The problem at this site is to cover aromatic and aliphatic side chains while also accommodating the histidines and threonines beside them and the arginines and lysines around them. The target is an RNA 2',3'-cyclic phosphodiesterase from Thermodesulfobacteriota, and the binder is a 63-residue helical minibinder.

Target sequence: MMRAFLGIDLPSELKKGLSELEKIKQPEGLKAKWVEEENFHLTLVFFGNVSADLLERLSKSVEKVLTNYPGFVLTIDKIGFFPEKGTPRVVWIGLKEPTGTLVKLVEDLHKAFKKFKLKLDQRFHPHITLFRVKELVNKTAFEEYFKNLSEIAQKLEGFRFPVKEVKFFESTLTPKGPIYKTLKEVSLGL

Starting binder: MTEYERDVLDDARAYLDFKRANPGNHEPIGFLLYLISHAHDISRDDMRDYVREYRRLKREGRI

The two are predicted to dock like this:
């Protein structure tokens, strides 16, 4: 059994830019767990624990879906956090794809996966997780920090990158968090 | 208990606290579950299992 998901990897320069946001001084009383630079990604579909046989069958289905999809461009959007009422738990940066290709692709993937009778989450809100909030004592200080973070993150807003493939990732749990390994790359069509 | 497992259980507690504070408000409750599941690289079902585990540990006085 492998813990697997389908995702879009990011260019190295974007990953570096995202990791540099961690350098912004965090307020007292915030404990944040940042995603490691090499681990930044966009998740399309979580499978959970799957056998190698099921993964191969999922891969064949993804290949079939992607044959008819041209490459497309993703654009970095604004950062956000949730929940806004109460204690923030997740901070992310958003993505735009105004042609609707990304949303349609994910919908078609879910249609293709129906035959496997997996319990997949149908929600899709494209985002890149930046960090989780492990502890927060002062929400006002967090909001000031987030404003500063947002101002610096504007340098990344509008960054465009092509999507020419999707990846099957294995997530291996360690005591310090997940390590990702690319299991397979699946190209989009022309 | 690993650091990862502790972190997931902390978010399971936060999810339950948020759900209690927002009764019947299904969309933001579901969105929080979605986001924390993604942040931990686990399925929604796996995250629901951690929520059940948190409840069990709390009932047993172990957390």
């Amino acid at each position: 059994m492998m813990r697997a998901f389908l995702g879009i990897d990011l260019p190295s320069e974007l990953k570096k830019g995202l990791s540099e946001l961690e350098k912004i001084k965090q307020p007292e009383g915030l404990k944040a767990k940042w995603v490691e630079e090499e681990n930044f990604h966009l998740t399309l579909v979580f499978f959970g624990n799957v056998s190698a046989d099921l993964l191969e069958r999922l891969s064949k289905s993804v290949e079939k879906v992607l044959t008819n999809y041209p490459g497309f461009v993703l654009t970095i959007d604004k950062i956000g956090f949730f929940p806004e009422k109460g204690t923030p738990r997740v901070v992310w940066i958003g993505l735009k794809e105004p042609t609707g290709t990304l949303v349609k692709l994910v919908e078609d993937l879910h249609k293709a996966f129906k035959k496997f009778k997996l319990k997949l989450d149908q929600r899709f809100h494209p985002h890149i997780t930046l960090f989780r909030v492990k502890e927060l004592v002062n929400k006002t200080a967090f909001e000031e920090y987030f404003k500063n973070l947002s101002e610096i993150a504007q340098k990344l807003e509008g960054f465009r990158f092509p999507v020419k493939e999707v990846k099957f990732f294995e997530s291996t749990l360690t005591p310090k968090g997940p390590i990702y390994k690319t299991l397979k790359e699946v190209s989009l069509g022309l | 208990m690993t650091e990862y497992e502790r972190d997931v259980l902390d978010d399971a507690r936060a999810y339950l606290d948020f759900k209690r504070a927002n009764p019947g408000n299904h969309e933001p409750i579901g969105f929080l579950l979605y986001l924390i599941s993604h942040a931990h690289d686990i399925s929604r079902d796996d995250m629901r299992d951690y929520v059940r585990e948190y409840r069990r540990l709390k009932r047993e006085g172990r957390i």

The binder's first helix runs past target Arg89, Arg132 and Lys134, while its second lies across target Phe82, Trp92 and His127. Each candidate adds one mutation to the current lead, initially the starting binder. All structures and binding effects here are computed, not measured.

## Candidate 1: position 14

If alanine 14 to serine is introduced into the binder, binding is predicted to weaken. Ala14 rests against target Arg89, and serine keeps that contact while adding a hydrogen bond. Among other shifts, however, binder Asp11 loses its salt bridge to Arg89, and binder Glu3 its bridge to target Lys134. The new bond may not repay those losses.

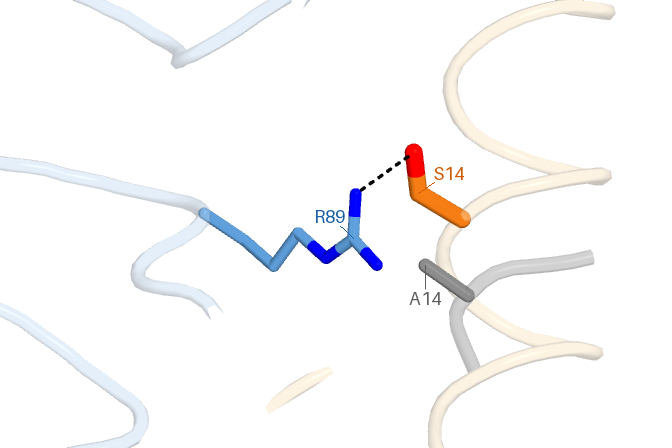
Alanine 14 to serine beside target Arg89, with the old side chain gray, the new one orange and the target blue. Only one of the repeated predictions is pictured each time, with dashes for its possible hydrogen bonds; some don't hold up in repeat predictions, and the text doesn't count them.

## Candidate 2: position 42

Predicted binding for the isoleucine 42 to methionine variant is far weaker than for the current lead. This loop isoleucine only grazes target Arg3 and Phe46, yet with methionine the binder cannot be placed reliably. Such light contacts do not explain so large an effect.

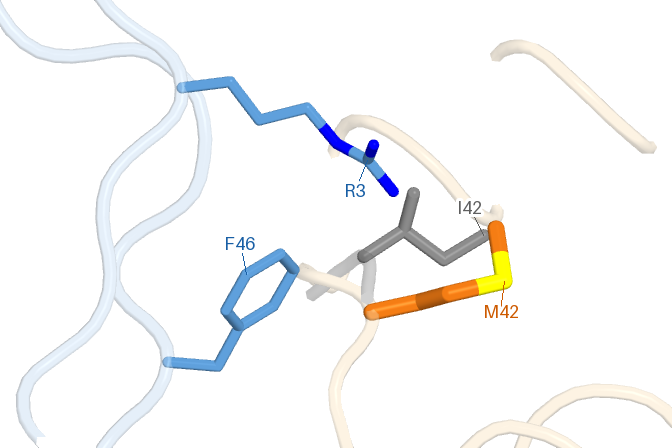
Isoleucine 42 to methionine, with target Arg3 and Phe46.

## Candidate 3: position 41

Following the mutation of aspartate 41 to valine, the binder is expected to bind much more weakly. Asp41 lies against target Phe46, hydrogen-bonds to target Tyr180 and reaches target Arg3 through a backbone hydrogen bond. The variant has no dependable binding geometry, perhaps because a branched, nonpolar side chain fits this loop poorly.

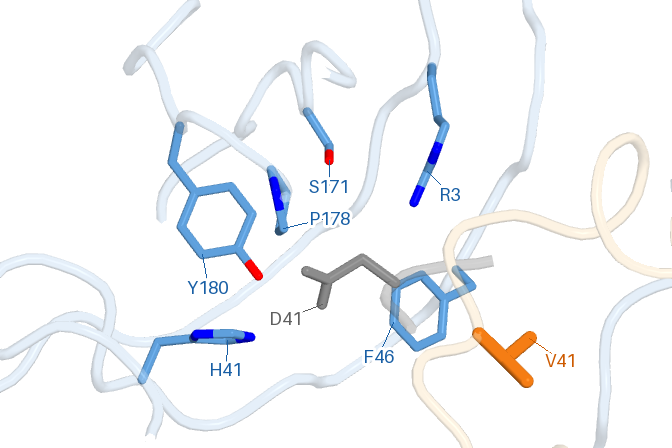
Aspartate 41 to valine, overlaid on the earlier pose, with target Arg3, Phe46 and Tyr180.

## Candidate 4: position 18

If we mutate phenylalanine 18 to glutamate, modelled binding weakens sharply. The ring, on the first helix, covers target Phe82 and Pro83. Glutamate leaves the complex uncertain, but a carboxylate is plausibly a poor partner for that nonpolar patch.

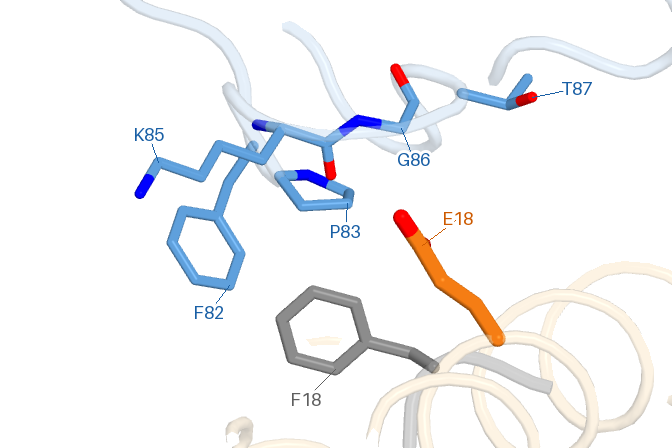
Phenylalanine 18 to glutamate, overlaid on the earlier pose, with target Phe82, Pro83 and Lys85.

## Candidate 5: position 39

Computed binding strength for the alanine 39 to valine variant is far below the current lead's. Ala39, on the second helix, sits against target Arg132. No trustworthy arrangement emerges with valine, so I can only infer that two extra methyl groups are too much for the space.

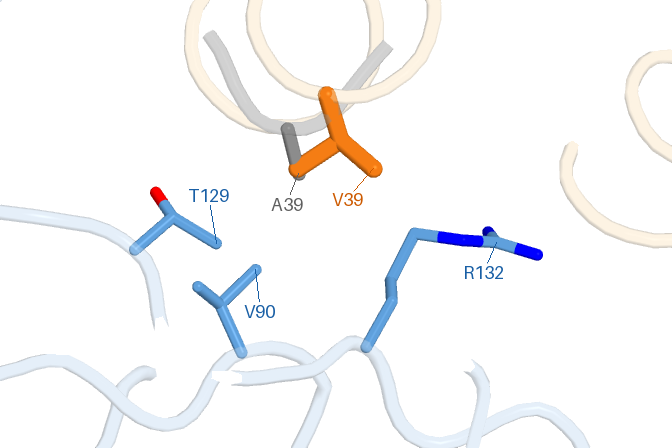
Alanine 39 to valine, with target Val90, Thr129 and Arg132.

## Candidate 6: position 38

Following histidine 38 to glutamate, the binder is predicted to bind more strongly. From the second helix, His38 leans on target Thr43, Phe46 and His127, whereas glutamate hydrogen-bonds to target Thr43, His127 and Thr129. A carboxylate can accept bonds from both hydroxyls and imidazoles, which probably outweighs the loss of a backbone bond between binder His40 and target Arg3. This variant becomes the current lead.

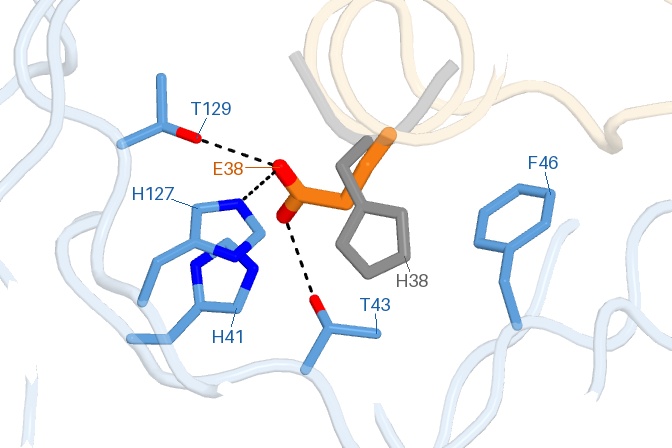
Histidine 38 to glutamate, with target Thr43, His127 and Thr129.

## Candidate 7: position 34

If tyrosine 34 to arginine is introduced, predicted binding falls steeply. This second-helix tyrosine nestles among target Arg123, Phe124, His125 and His127 and hydrogen-bonds to the His125 backbone. Arginine instead finds a salt bridge to target Asp121 and a bond to the Arg123 backbone, while binder Glu38 loses its bond to target Thr43. The new polar links apparently cannot replace the ring's broad packing.

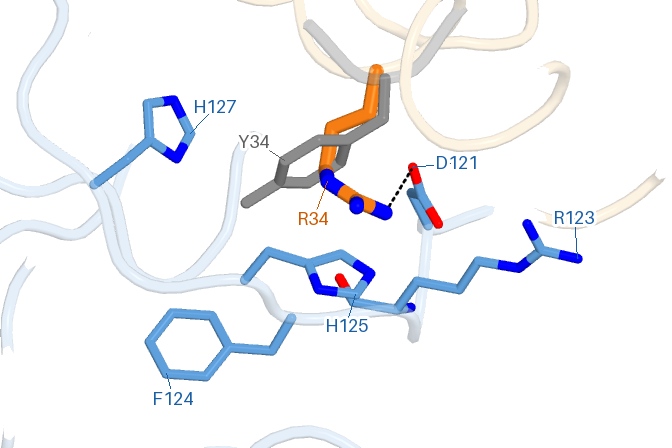
Tyrosine 34 to arginine, with target Asp121, Arg123, Phe124 and His125.

## Candidate 8: position 10

Modelled affinity for the aspartate 10 to tyrosine variant is much lower than for the current lead. Asp10, on the first helix, merely brushes target Arg89, and the variant has no convincing bound position. Losing negative charge near a basic surface may matter, though direct contacts offer little explanation.

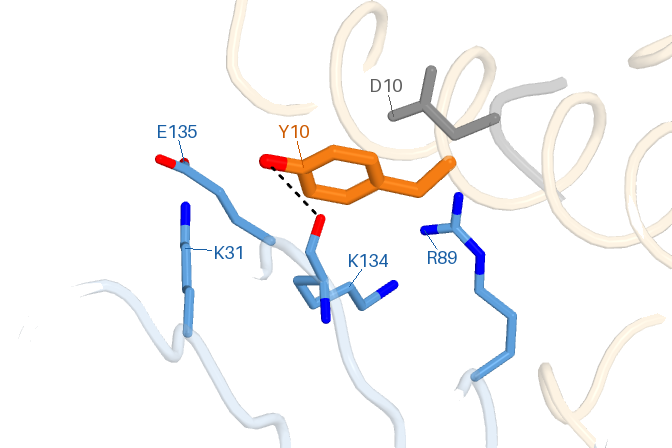
Aspartate 10 to tyrosine, with target Lys31, Arg89 and Lys134.

## Candidate 9: position 7

After aspartate 7 to tryptophan, the binder is expected to hold the target far more weakly. Asp7 forms salt bridges from the first helix to target Arg132 and Lys134. A bulky, neutral indole can make neither, which may be why the binder's placement becomes uncertain.

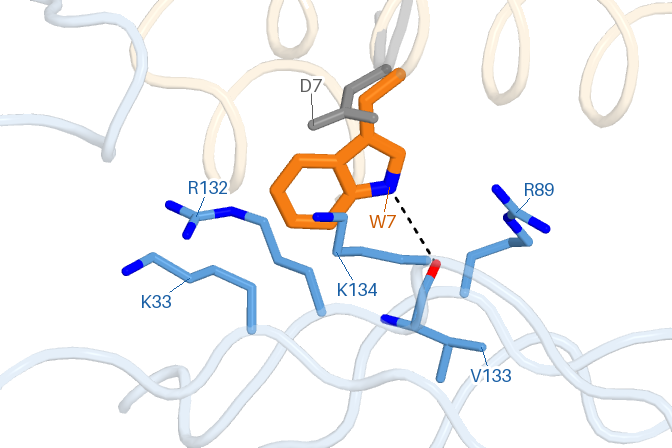
Aspartate 7 to tryptophan, with target Arg132 and Lys134.

## Candidate 10: position 18

If we change phenylalanine 18 to serine, computed binding weakens greatly. Where the ring covers target Phe82 and Pro83, serine scarcely reaches Pro83, and salt bridges to target Lys134 and Arg123 disappear elsewhere. Since both serine and glutamate fare badly, the likely common cause is lost nonpolar packing.

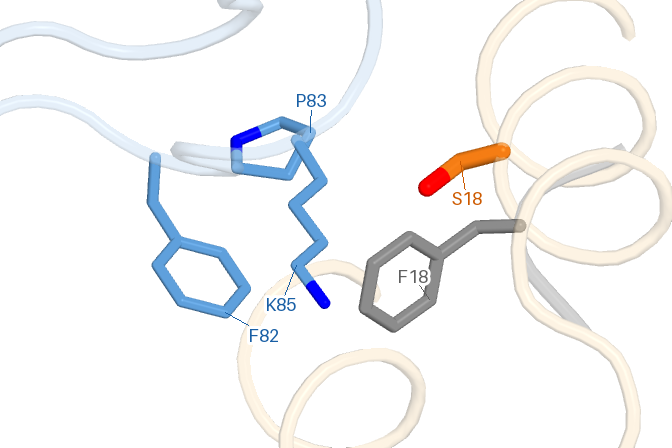
Phenylalanine 18 to serine, with target Phe82 and Pro83.

## Candidate 11: position 48

Predicted binding for the arginine 48 to leucine variant is stronger than for the current lead. Neither residue keeps a consistent hold on the target from this third-helix position. Elsewhere, binder Gly30 gains a backbone hydrogen bond to target Arg123 and binder Glu38 a bond to target His41, while binder Arg44 loses a salt bridge to target Asp121. The benefit looks indirect, perhaps through helix packing or reduced positive charge. Leu48 joins Glu38 in the current lead.

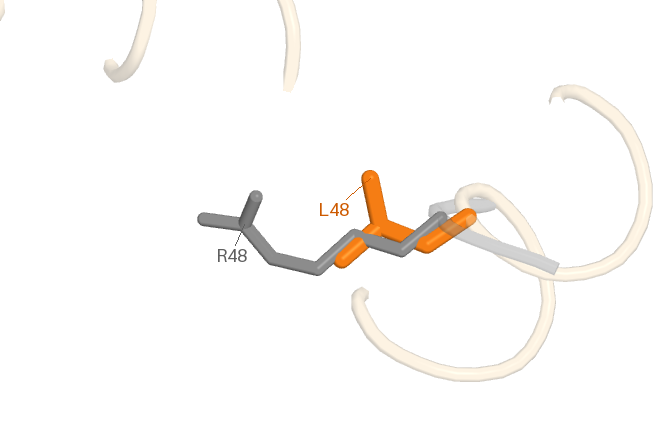
Arginine 48 to leucine, with no target residue close enough to draw.

## Candidate 12: position 36

Following isoleucine 36 to threonine, the modelled binder binds much more weakly. Both side chains only skim target Arg89 and Val90. Binder Glu38 loses its bond to target His41, and binder Asp11 gains a bridge to target Arg132, an exchange that hardly explains the drop. A smaller, polar residue might support the second helix less well.

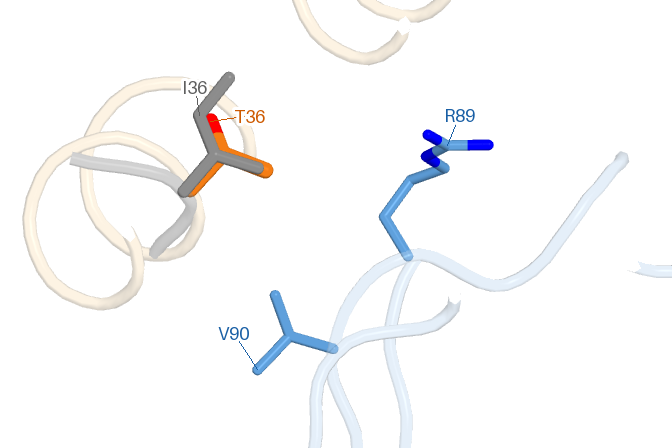
Isoleucine 36 to threonine, with target Arg89 and Val90.

## Candidate 13: position 38

If glutamate 38 to asparagine is introduced, binding is expected to weaken. Glutamate hydrogen-bonds to target His41, Thr43, His127 and Thr129, while asparagine makes only glancing contact with the last three. In this background, the shorter, neutral amide seems unable to sustain the network.

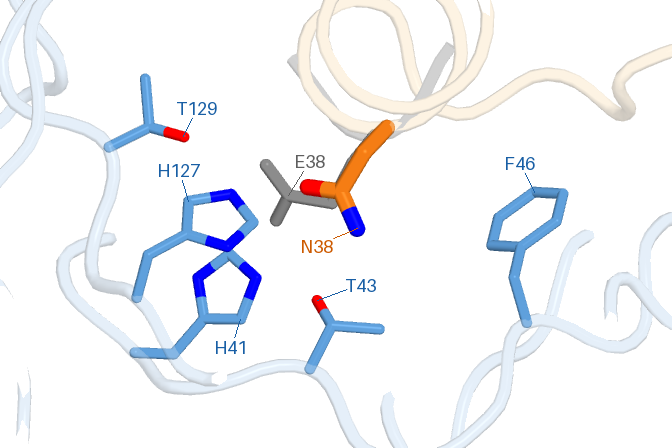
Glutamate 38 to asparagine, with target His41, Thr43, His127 and Thr129.

## Candidate 14: position 11

Computed affinity for the aspartate 11 to tyrosine variant lies far below the current lead's. Asp11 pairs with target Arg89, and with tyrosine there is no reliable model of the complex. As at binder positions 7 and 10, an aromatic ring appears a poor substitute for an acid facing this basic surface.

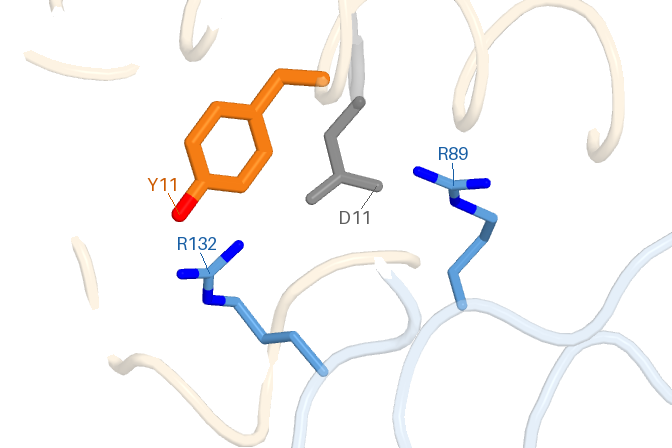
Aspartate 11 to tyrosine, overlaid on the earlier pose, with target Arg89 and Arg132.

## Candidate 15: position 41

Following aspartate 41 to glycine, the binder is predicted to bind more strongly. Aspartate's hydrogen bonds to target Arg3, Ser171 and Tyr180 give way to a backbone bond to Ser171, and binder Glu38 loses its bond to target His127. Meanwhile, binder Thr2 settles against target Pro175, with which binder Glu3 and Tyr4 form backbone-to-backbone hydrogen bonds. Glycine's small size and flexibility may allow a seating that aspartate and valine do not. Gly41 is carried into the current lead.

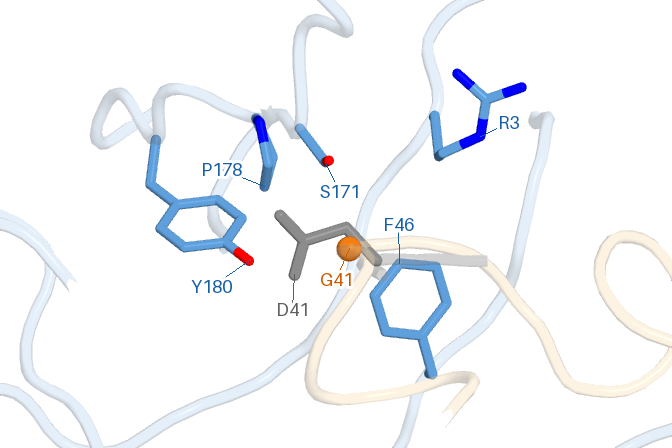
Aspartate 41 to glycine, with target Arg3, Ser171 and Tyr180.

## Candidate 16: position 38

If glutamate 38 to asparagine is introduced alongside Gly41, predicted binding stays about the same. Hydrogen bonds to target His41, Thr43 and Thr129 are replaced by faint contacts with target Thr43, Phe46, His127 and Tyr180. The same mutation carries a penalty alongside Asp41, so the glycine loop seems to reduce the binder's reliance on this network.

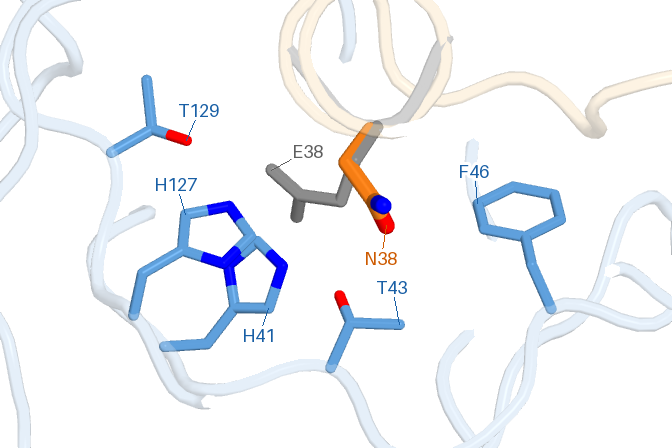
Glutamate 38 to asparagine, with target His41, Thr43, Phe46 and Thr129.

## Candidate 17: position 35

Modelled binding for the leucine 35 to arginine variant is far weaker than for the current lead. Leu35 projects from the second helix into target Phe82, Val90, Trp92 and His127. Arginine retains the last two and hydrogen-bonds to His127, but gives up Phe82 and Val90. Placing a charge in such greasy surroundings probably adds to the cost.

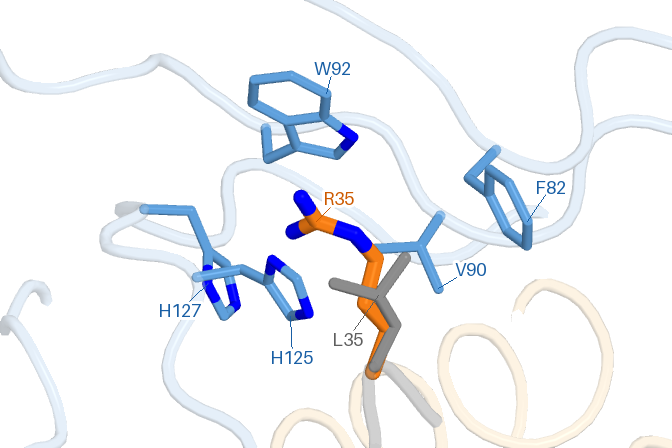
Leucine 35 to arginine, with target Phe82, Val90, Trp92 and His127.

## Candidate 18: position 38

Following glutamate 38 to histidine, the binder is expected to bind about as strongly as before. Restoring the starting residue trades hydrogen bonds with target His41, Thr43 and Thr129 for packing against target Thr43 and His127. With Gly41 and Leu48 in the binder, glutamate's advantage is no longer evident, and the contacts do not say why. The current lead keeps Glu38.

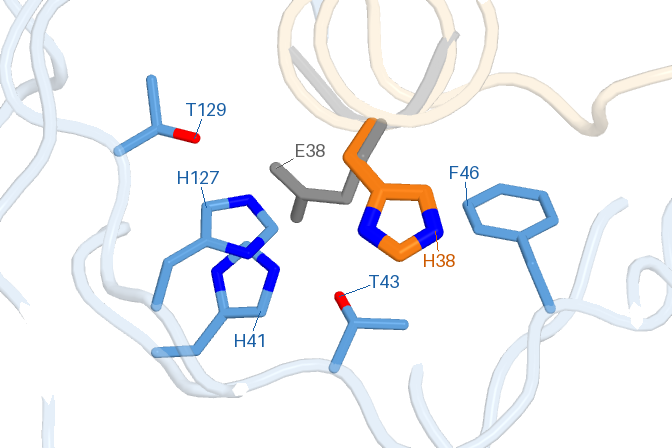
Glutamate 38 to histidine, with target His41, Thr43, His127 and Thr129.

## What the target asks of a binder

The best design is candidate 15, combining histidine 38 to glutamate, arginine 48 to leucine and aspartate 41 to glycine. It is predicted to bind far better than the start, with a confidently modelled interface.

Final binder: MTEYERDVLDDARAYLDFKRANPGNHEPIGFLLYLISEAHGISRDDMLDYVREYRRLKREGRI

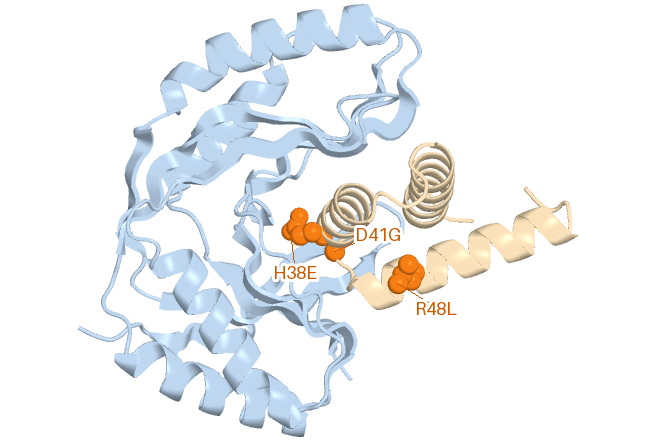
The whole final complex, with the target pale blue, the binder pale orange and side chains that differ from the start as orange spheres.

The predictions favor a nonpolar centre, with binder Phe18 over target Phe82 and Pro83, binder Leu35 against target Phe82, Val90 and Trp92, and binder Tyr34 along target Arg123 to His125. Binder Phe31 and Leu32 extend this surface, though neither is varied here. On the first helix, acids are favored at positions 7, 10 and 11, facing target Arg89, Arg132 and Lys134.

Small residues are preferred at binder positions 39 and 41, alanine and glycine respectively. Binder Glu38 suits the target's histidines and threonines, although asparagine and histidine do about as well in the final background. Leucine is favored over arginine at position 48, away from the interface.

The predictions argue against polar or charged replacements in the nonpolar centre, aromatics in place of the first-helix acids, serine at 14 and valine at 39 or 41. They also favor keeping binder Ile36 and Ile42, where light contact with the target does not make a residue safe to replace.